# Side-chain swaps in a minibinder for a MIP18 family-like protein

A loop tryptophan marks this site on a bacterial MIP18 family-like domain-containing protein, alongside other hydrophobic residues and an acidic loop. All structures and binding outcomes here are computed from models of the complex, not measured.

Target: MSTIPTADTATATTAATESGPRPEEMVEALKDVFDPELGYNIVDLGLVYEVEINDDNALITMTLTTPGCPASDMIQGGVRQRLLDMDGIRNVDINLVWDPRWTAQAMSPEAKEYFGIRPDP

Starting binder: MRRFRRLFREFQRAAARVRRLSRFVRRVERIVRRFLREHPGDEAAERDMIRRLRYRFTFFLMVEEANQ

The two are predicted to dock like this:
């Protein structure tokens, strides 16, 4: 690590280290990943439970709407590809879980409206 | 007055359910019609299409359960 002052400033010695994206940036990126049968992104479907980044390794804890989802491989592949396209991510691990079990109430308000679920009071 | 409003809301919910079912049936119909045009006599494609339709139907039922 080195600090190089610029012409007009003695920049504080805090070195800017390049790091991977923040979890919230990863969640936003995952809105580009779709369930191909339902035609909606996996974040708004409520399929992403947790996103972690450790150095350059992303860990995605997620589920599917049913254990027999025929799109499972496509969704997981889409998650890996989308995150690997981000600067600072070199490996993506997916922890596919079934607890808590997904229910339609996990969807965002926008997704619920799209699929015809009454909004919560 | 309170009973009338409750009964009317129940009718509205039933009507919404019918609309959702009709939309789902029309979507399935479009999928099947497209499949028959694109994959005549292709048994492997047929099995895959049936698997995908079962998935969509299971999801539809989960949505309907959430509305009960």
């Amino acid at each position: 690590m080195s600090t190089i002052p610029t012409a007009d400033t003695a920049t504080a010695t805090t070195a800017a280290t390049e790091s991977g994206p923040r979890p919230e940036e990863m969640v936003e990126a995952l809105k580009d990943v779709f369930d191909p049968e339902l035609g909606y992104n996996i974040v708004d479907l409520g399929l992403v439970y947790e996103v972690e980044i450790n150095d350059d390794n992303a860990l995605i804890t997620m589920t599917l709407t049913t254990p027999g989802c025929p799109a499972s491989d496509m969704i997981q592949g889409g998650v890996r590809q989308r995150l690997l396209d981000m600067d600072g991510i070199r490996n993506v691990d997916i922890n596919l879980v079934w607890d808590p079990r997904w229910t339609a109430q996990a969807m965002s308000p926008e997704a619920k409206e799209y699929f015809g679920i009454r909004p919560d009071p | 007055m309170r009973r009338f409003r409750r009964l009317f809301r129940e009718f509205q919910r039933a009507a919404a359910r019918v609309r959702r079912l009709s939309r789902f049936v029309r979507r399935v119909e479009r999928i099947v019609r497209r499949f028959l045009r694109e994959h005549p006599g292709d048994e492997a494609a047929e099995r895959d299409m049936i698997r995908r339709l079962r998935y969509r139907f299971t999801f539809f039922l989960m949505v309907e359960e959430a509305n009960q």

Every swap is in the 68-residue binder. Each variant is made from, and compared with, the working design, meaning the best so far.

## Arg20 to Phe, Met62 to Tyr, Val63 to Ala

Is predicted binding preserved, improved or reduced?

Result: Greatly reduced. Originally, Arg20 meets target Gly116, Met62 meets target Thr66 and Trp102, and Val63 meets target Phe115 and Ile117. The variant cannot be placed reliably; tyrosine may crowd the surface while alanine leaves a gap.

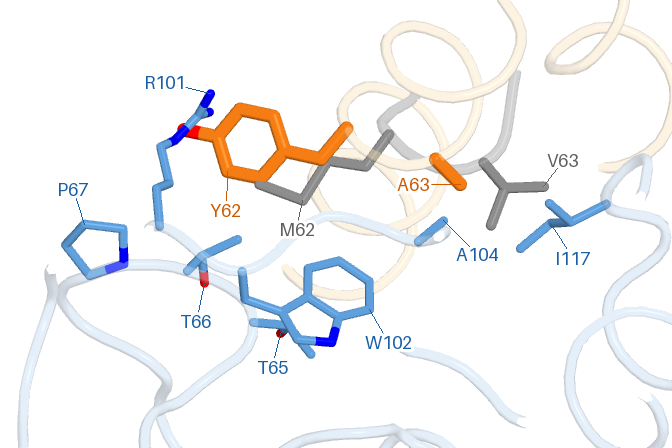
Met62 to Tyr and Val63 to Ala, old side chains gray and new orange, with target Thr66, Trp102 and Ile117 in blue. These views use one predicted model apiece and draw its polar contacts as dashes; the text counts only contacts that most of the models share.

## Tyr55 to Phe, Arg56 to Ala, Phe59 to Met

What is the predicted verdict: tighter, looser or the same?

Result: Much looser, with no dependable placement. The swaps remove Tyr55's hydroxyl, which hydrogen-bonds to target Asp35 and Thr65, Arg56's salt bridge to target Glu37, and Phe59's ring against target Leu38 and Trp102.

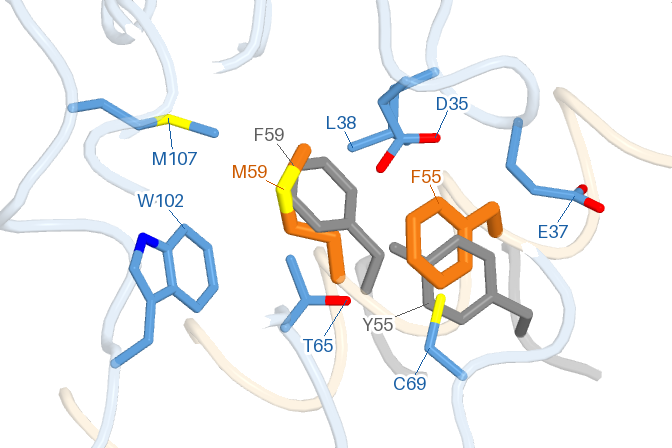
Tyr55 to Phe and Phe59 to Met, with target Asp35, Thr65 and Trp102.

## Val63 to Ile, Glu64 to Leu

Does the modelled binder hold on any differently?

Result: Yes, far better, and this becomes the working design. Ile63 keeps valine's target partners, Phe115 and Ile117, perhaps filling the space more fully. Neither residue at 64 steadily contacts the target. Binder Ser22 and Arg23 newly engage target Phe115 and Tyr114, respectively, while binder Arg13 and Ala66 lose contacts. Neither swap can be credited alone.

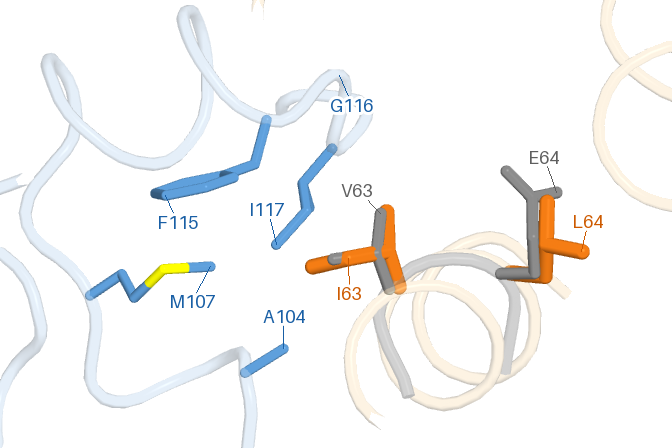
Val63 to Ile and Glu64 to Leu, with target Phe115 and Ile117.

## Arg56 to Lys, Phe59 to Asp, Met62 to Leu

Could you say whether these swaps favor predicted binding?

Result: No, they are strongly unfavorable, and the binder's position becomes uncertain. Phe59 nestles among target Leu38, Trp102, Met107 and Phe115, where burying a charged aspartate is probably costly. The milder swaps may also contribute.

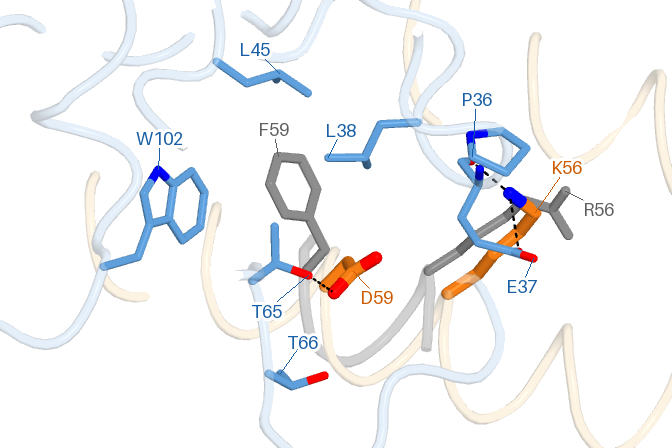
Phe59 to Asp and Arg56 to Lys, with target Glu37, Leu38 and Trp102.

## Phe24 to Tyr, Tyr55 to Phe, Asn67 to Tyr

Is this variant predicted to out-bind the working design?

Result: No, it falls far short, without a trustworthy arrangement. Position 24, beside target Tyr114, gains a hydroxyl, while position 55 loses one. Also gone is Asn67's amide, which hydrogen-bonds to the target backbone at Gly116 and Arg118.

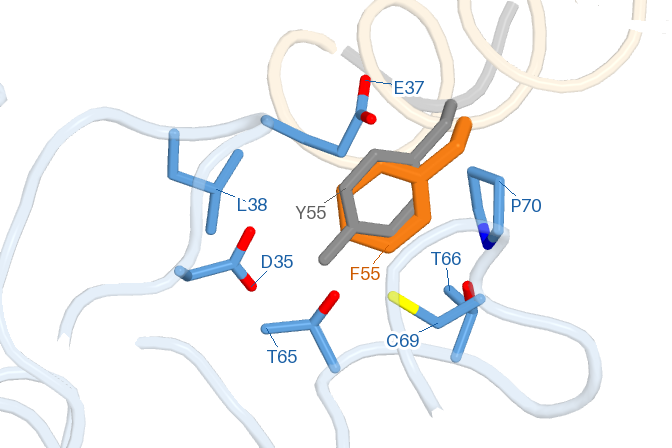
Tyr55 to Phe, with target Asp35 and Thr65.

## Ser22 to Gly, Arg23 to Asn, Phe24 to Val

Is this variant worth pursuing for predicted binding?

Result: No, it fares far worse. The original segment rests against target Leu38, Tyr114 and Phe115, pairing its backbone with Tyr114's. None of the replacements keeps steady contact, perhaps because they are shorter and glycine loosens the loop.

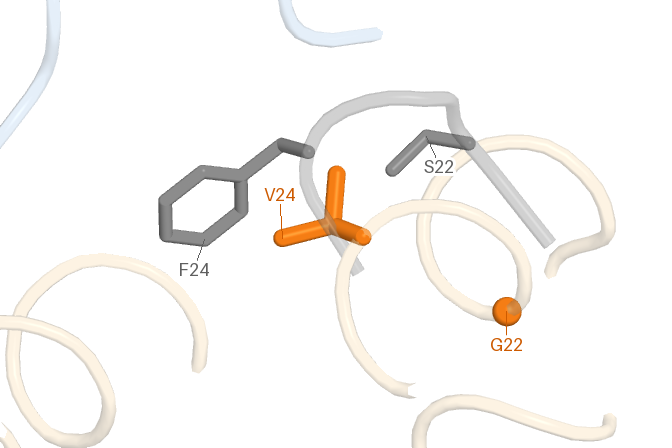
Phe24 to Val and Ser22 to Gly, with the old binder overlaid on the new pose and no target residue near enough to draw.

## Arg52 to Tyr, Arg56 to Tyr, Ile63 to Val

Do these swaps preserve, improve or reduce computed binding?

Result: They reduce it sharply, leaving no credible placement. The arginines form salt bridges with target Glu37, which neutral tyrosines cannot replace. Valine also offers less surface to target Phe115 and Ile117.

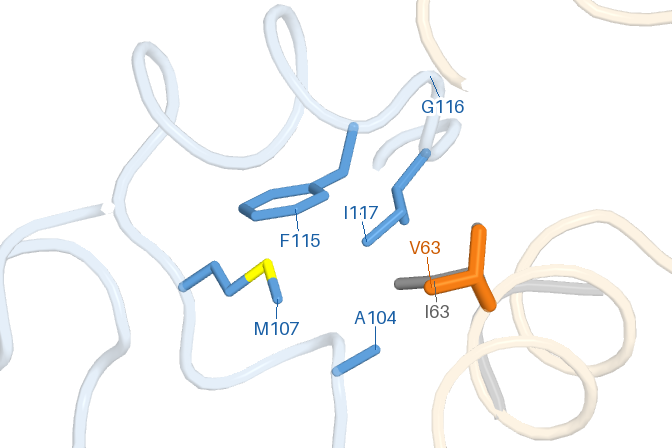
Ile63 to Val, with target Phe115 and Ile117.

## Arg56 to Leu, Phe59 to Ile, Met62 to Leu

Is modelled binding tighter, looser or the same?

Result: Far looser. Leu56 touches target Glu37 without arginine's salt bridge or hydrogen bond. Ile59 keeps target Leu38 and Thr65 but misses Trp102, Met107 and Phe115. Leu62 loses target Trp102 and only grazes Thr66.

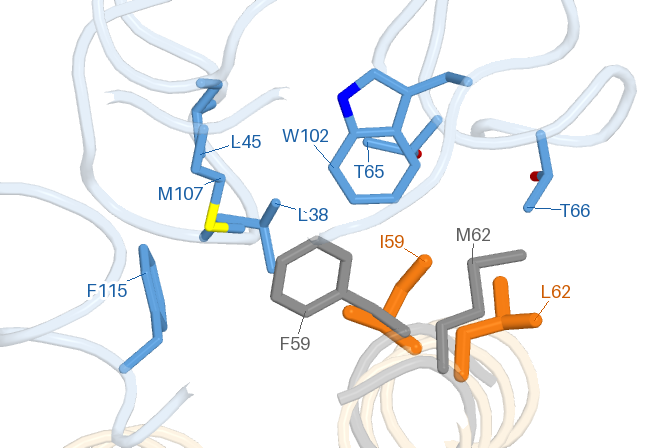
Phe59 to Ile and Met62 to Leu, with target Thr66, Trp102 and Phe115.

## Ser22 to Thr, Arg52 to Glu, Tyr55 to Arg

Is the binder expected to hold on differently?

Result: Yes, it loses hold badly, and its placement is unresolved. Glu52 may repel target Glu37, arginine's former partner. Arg55 lacks the ring that lies against target Leu38, Cys69 and Pro70, and Thr22 adds bulk near target Phe115.

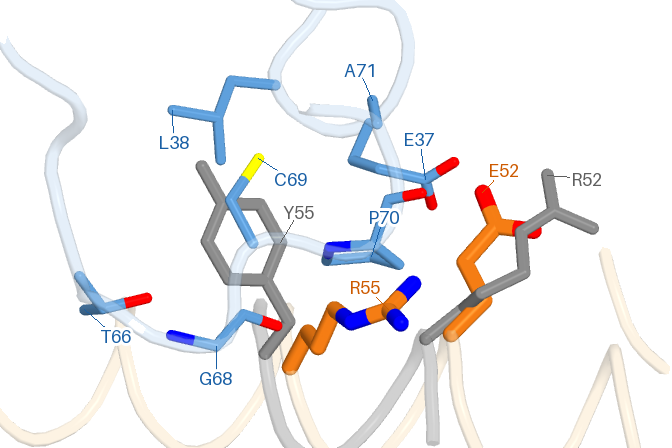
Tyr55 to Arg and Arg52 to Glu, overlaid on the earlier pose, with target Glu37 and Pro70.

## Ile31 to Arg, Phe59 to Ile

Would you expect this pair to favor binding?

Result: No, the prediction is strongly unfavorable, with no reliable arrangement. Ile31 has no lasting target contact, so arginine there might act through the binder's fold. Isoleucine at 59 may again underfill the target's hydrophobic pocket.

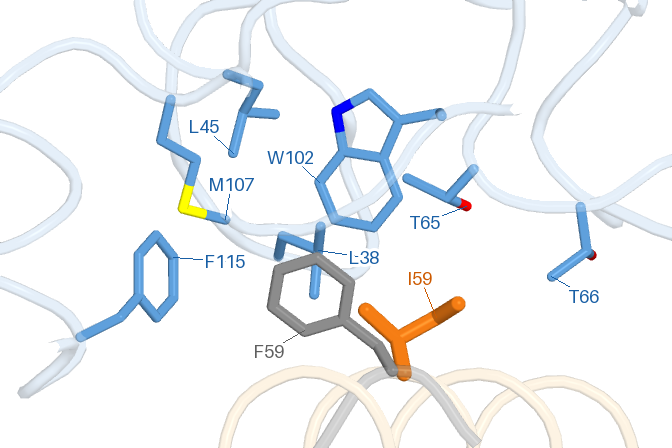
Phe59 to Ile, with target Leu38, Trp102 and Met107.

## Arg56 to Leu, Phe59 to Ile

Can this variant out-bind the working design in the model?

Result: No, it falls far short. Leu56 forfeits the salt bridge to target Glu37, and Ile59 fails to reach target Trp102, Met107 and Phe115. Backbone pairing with target Tyr114 also disappears. The pair is thus damaging even with binder Met62 intact.

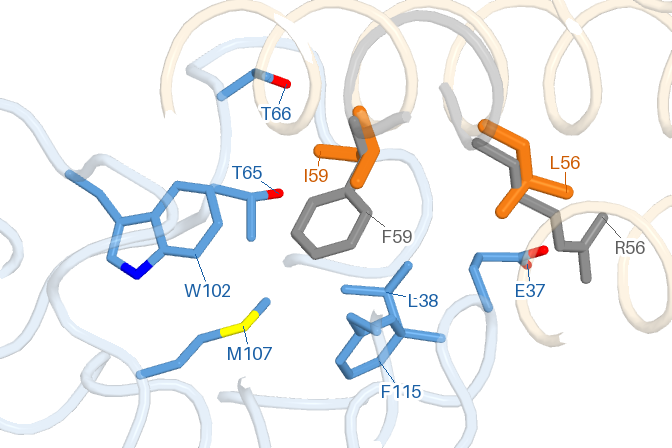
Phe59 to Ile and Arg56 to Leu, with target Glu37 and Trp102.

## Met62 to Leu, Gln68 to Met

Does predicted binding make this variant worth pursuing?

Result: No, it is far worse. Branched Leu62 keeps target Trp102 but loses Thr66, while position 68 only brushes target Arg118 either way. Binder Arg23 and Phe24 lose their backbone bonds to target Tyr114, suggesting a wider shift.

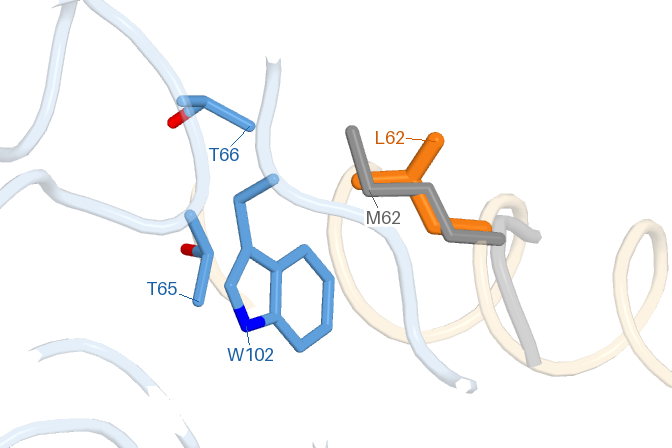
Met62 to Leu, with target Thr65, Thr66 and Trp102.

## Leu21 to Lys, Phe24 to Tyr, Arg27 to His

Is predicted binding preserved, improved or reduced here?

Result: Improved, and all three swaps join the working design. Tyr24 retains phenylalanine's contacts with target Leu38, Tyr114 and Phe115. His27 trades a hydrogen bond to target Pro36's backbone for glancing contacts, and position 21 remains without a steady target partner. The contacts do not explain the gain.

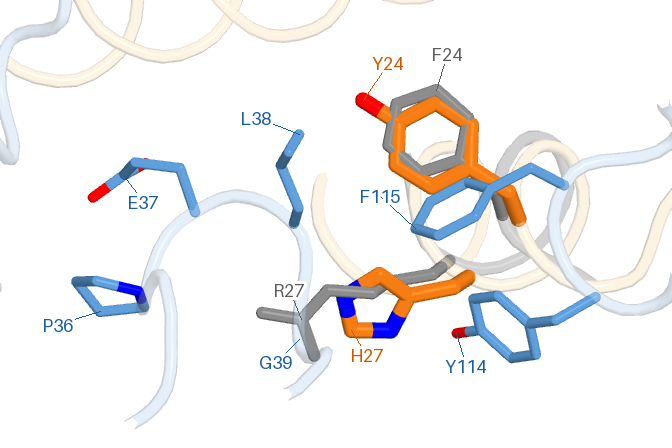
Phe24 to Tyr and Arg27 to His, with target Pro36, Leu38 and Tyr114.

## Arg20 to Ser, Tyr24 to His

What is your verdict on computed binding: tighter, looser or the same?

Result: Much looser. His24 keeps only target Phe115, losing Leu38 and Tyr114, and binder Arg23's backbone bond goes too. Position 20 lacks steady contact either way, so the smaller, more polar ring is the likelier cause.

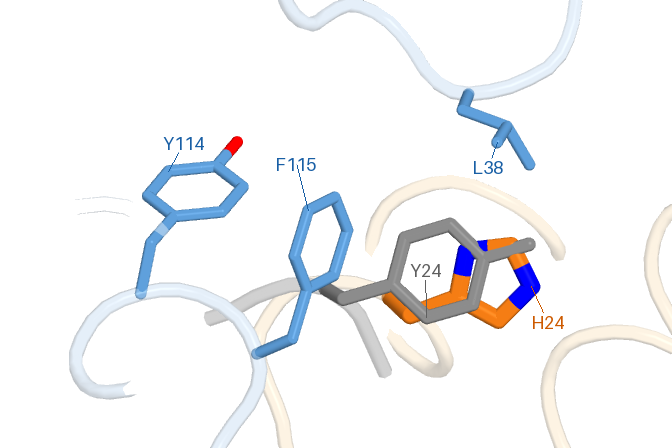
Tyr24 to His, with target Leu38, Tyr114 and Phe115.

## Arg51 to Lys, Phe59 to Tyr, Met62 to Phe

Does the binder's predicted hold change?

Result: Yes, it weakens greatly. Phe62 loses target Trp102, and Lys51 loses a faint contact with target Pro70. Tyr59 keeps phenylalanine's partners, though its hydroxyl may be poorly suited to their largely nonpolar pocket.

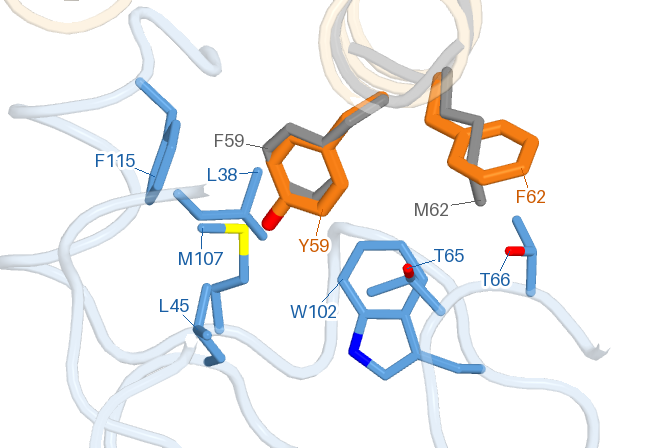
Phe59 to Tyr and Met62 to Phe, with target Thr66, Trp102 and Met107.

## Arg52 to His, Asn67 to His

Could you say whether this pair favors modelled binding?

Result: No, it is strongly unfavorable. His52 replaces the salt bridge to target Glu37 with a hydrogen bond. His67 still touches target Ile117 but loses the hydrogen bonds to Gly116 and Arg118. New contacts elsewhere apparently cannot compensate.

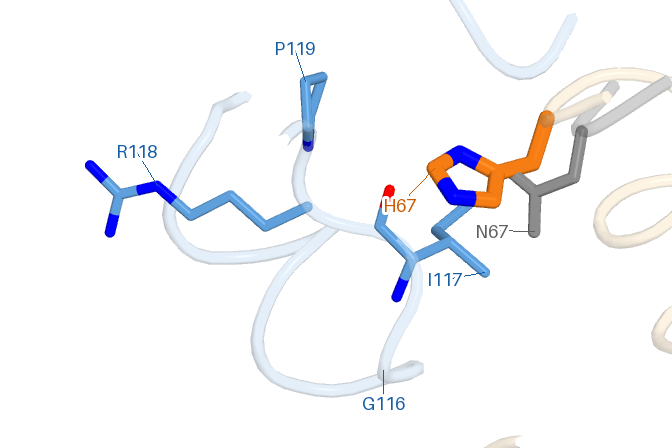
Asn67 to His, with target Gly116, Ile117 and Arg118.

## Ser22 to Arg, Arg51 to Leu

Is this variant expected to out-bind the working design?

Result: No, it falls short. Arg22 hydrogen-bonds to the backbone of target Gly116, which serine only skims, but binder Arg23 and Tyr24 lose their backbone pairing with target Tyr114, probably a poor trade. Position 51 grazes target Pro70 either way.

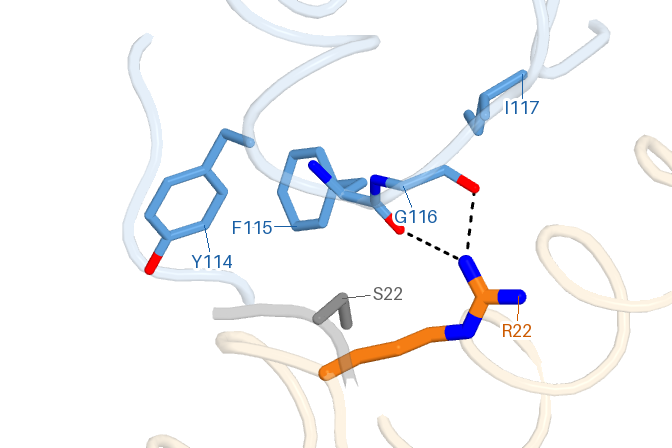
Ser22 to Arg, with target Tyr114 and Gly116.

## Arg52 to Trp, Tyr55 to Asn

Is this pair worth pursuing for binding?

Result: No, it is predicted to bind worse. Trp52 loses the salt bridge and finds no steady target partner. Asn55, seemingly too short, merely brushes target Glu37, giving up tyrosine's packing and its hydrogen bonds to target Asp35 and Thr65.

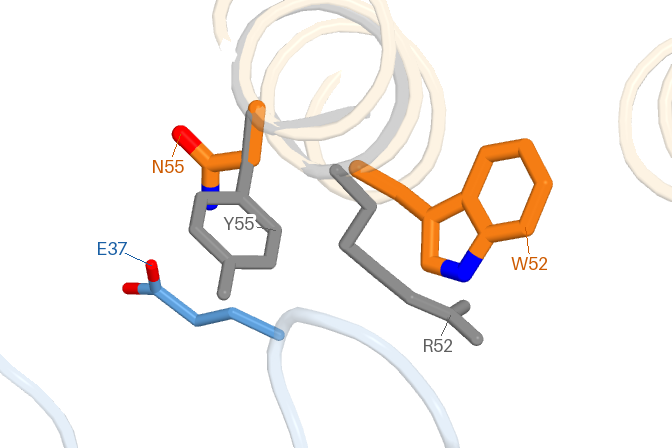
Tyr55 to Asn and Arg52 to Trp, with target Glu37 and the old binder overlaid on the new pose.

## What this target wants from a binder

The best design carries Val63 to Ile, Glu64 to Leu, Leu21 to Lys, Phe24 to Tyr and Arg27 to His. Its interface is confidently modelled, and its predicted binding is far better than the start's.

Final binder: MRRFRRLFREFQRAAARVRRKSRYVRHVERIVRRFLREHPGDEAAERDMIRRLRYRFTFFLMILEANQ

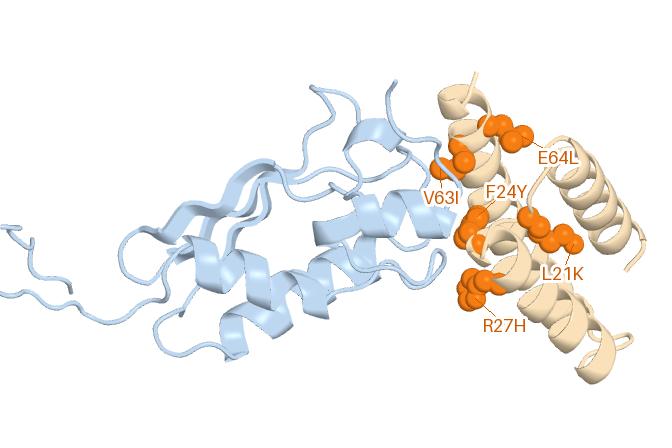
The final complex, target pale blue and binder pale orange, with side chains changed from the start as orange spheres.

Because the swaps come in groups, single-position preferences are inferences. On the binder's third helix, the predictions favor arginines at 52 and 56 for target Glu37, and Tyr55 for both packing and hydrogen bonding. They favor phenylalanine at 59 in the hydrophobic pocket, flexible Met62 across target Thr66 and Trp102, Ile63 against target Phe115 and Ile117, and Asn67's amide for the target backbone. On the second helix, they favor tyrosine or phenylalanine at 24, with the backbone of 23 and 24 paired to target Tyr114.

The predictions argue against removing those positive charges, shrinking the aromatic side chains, adding polarity at 59, or gaining a peripheral contact at the expense of that backbone pairing.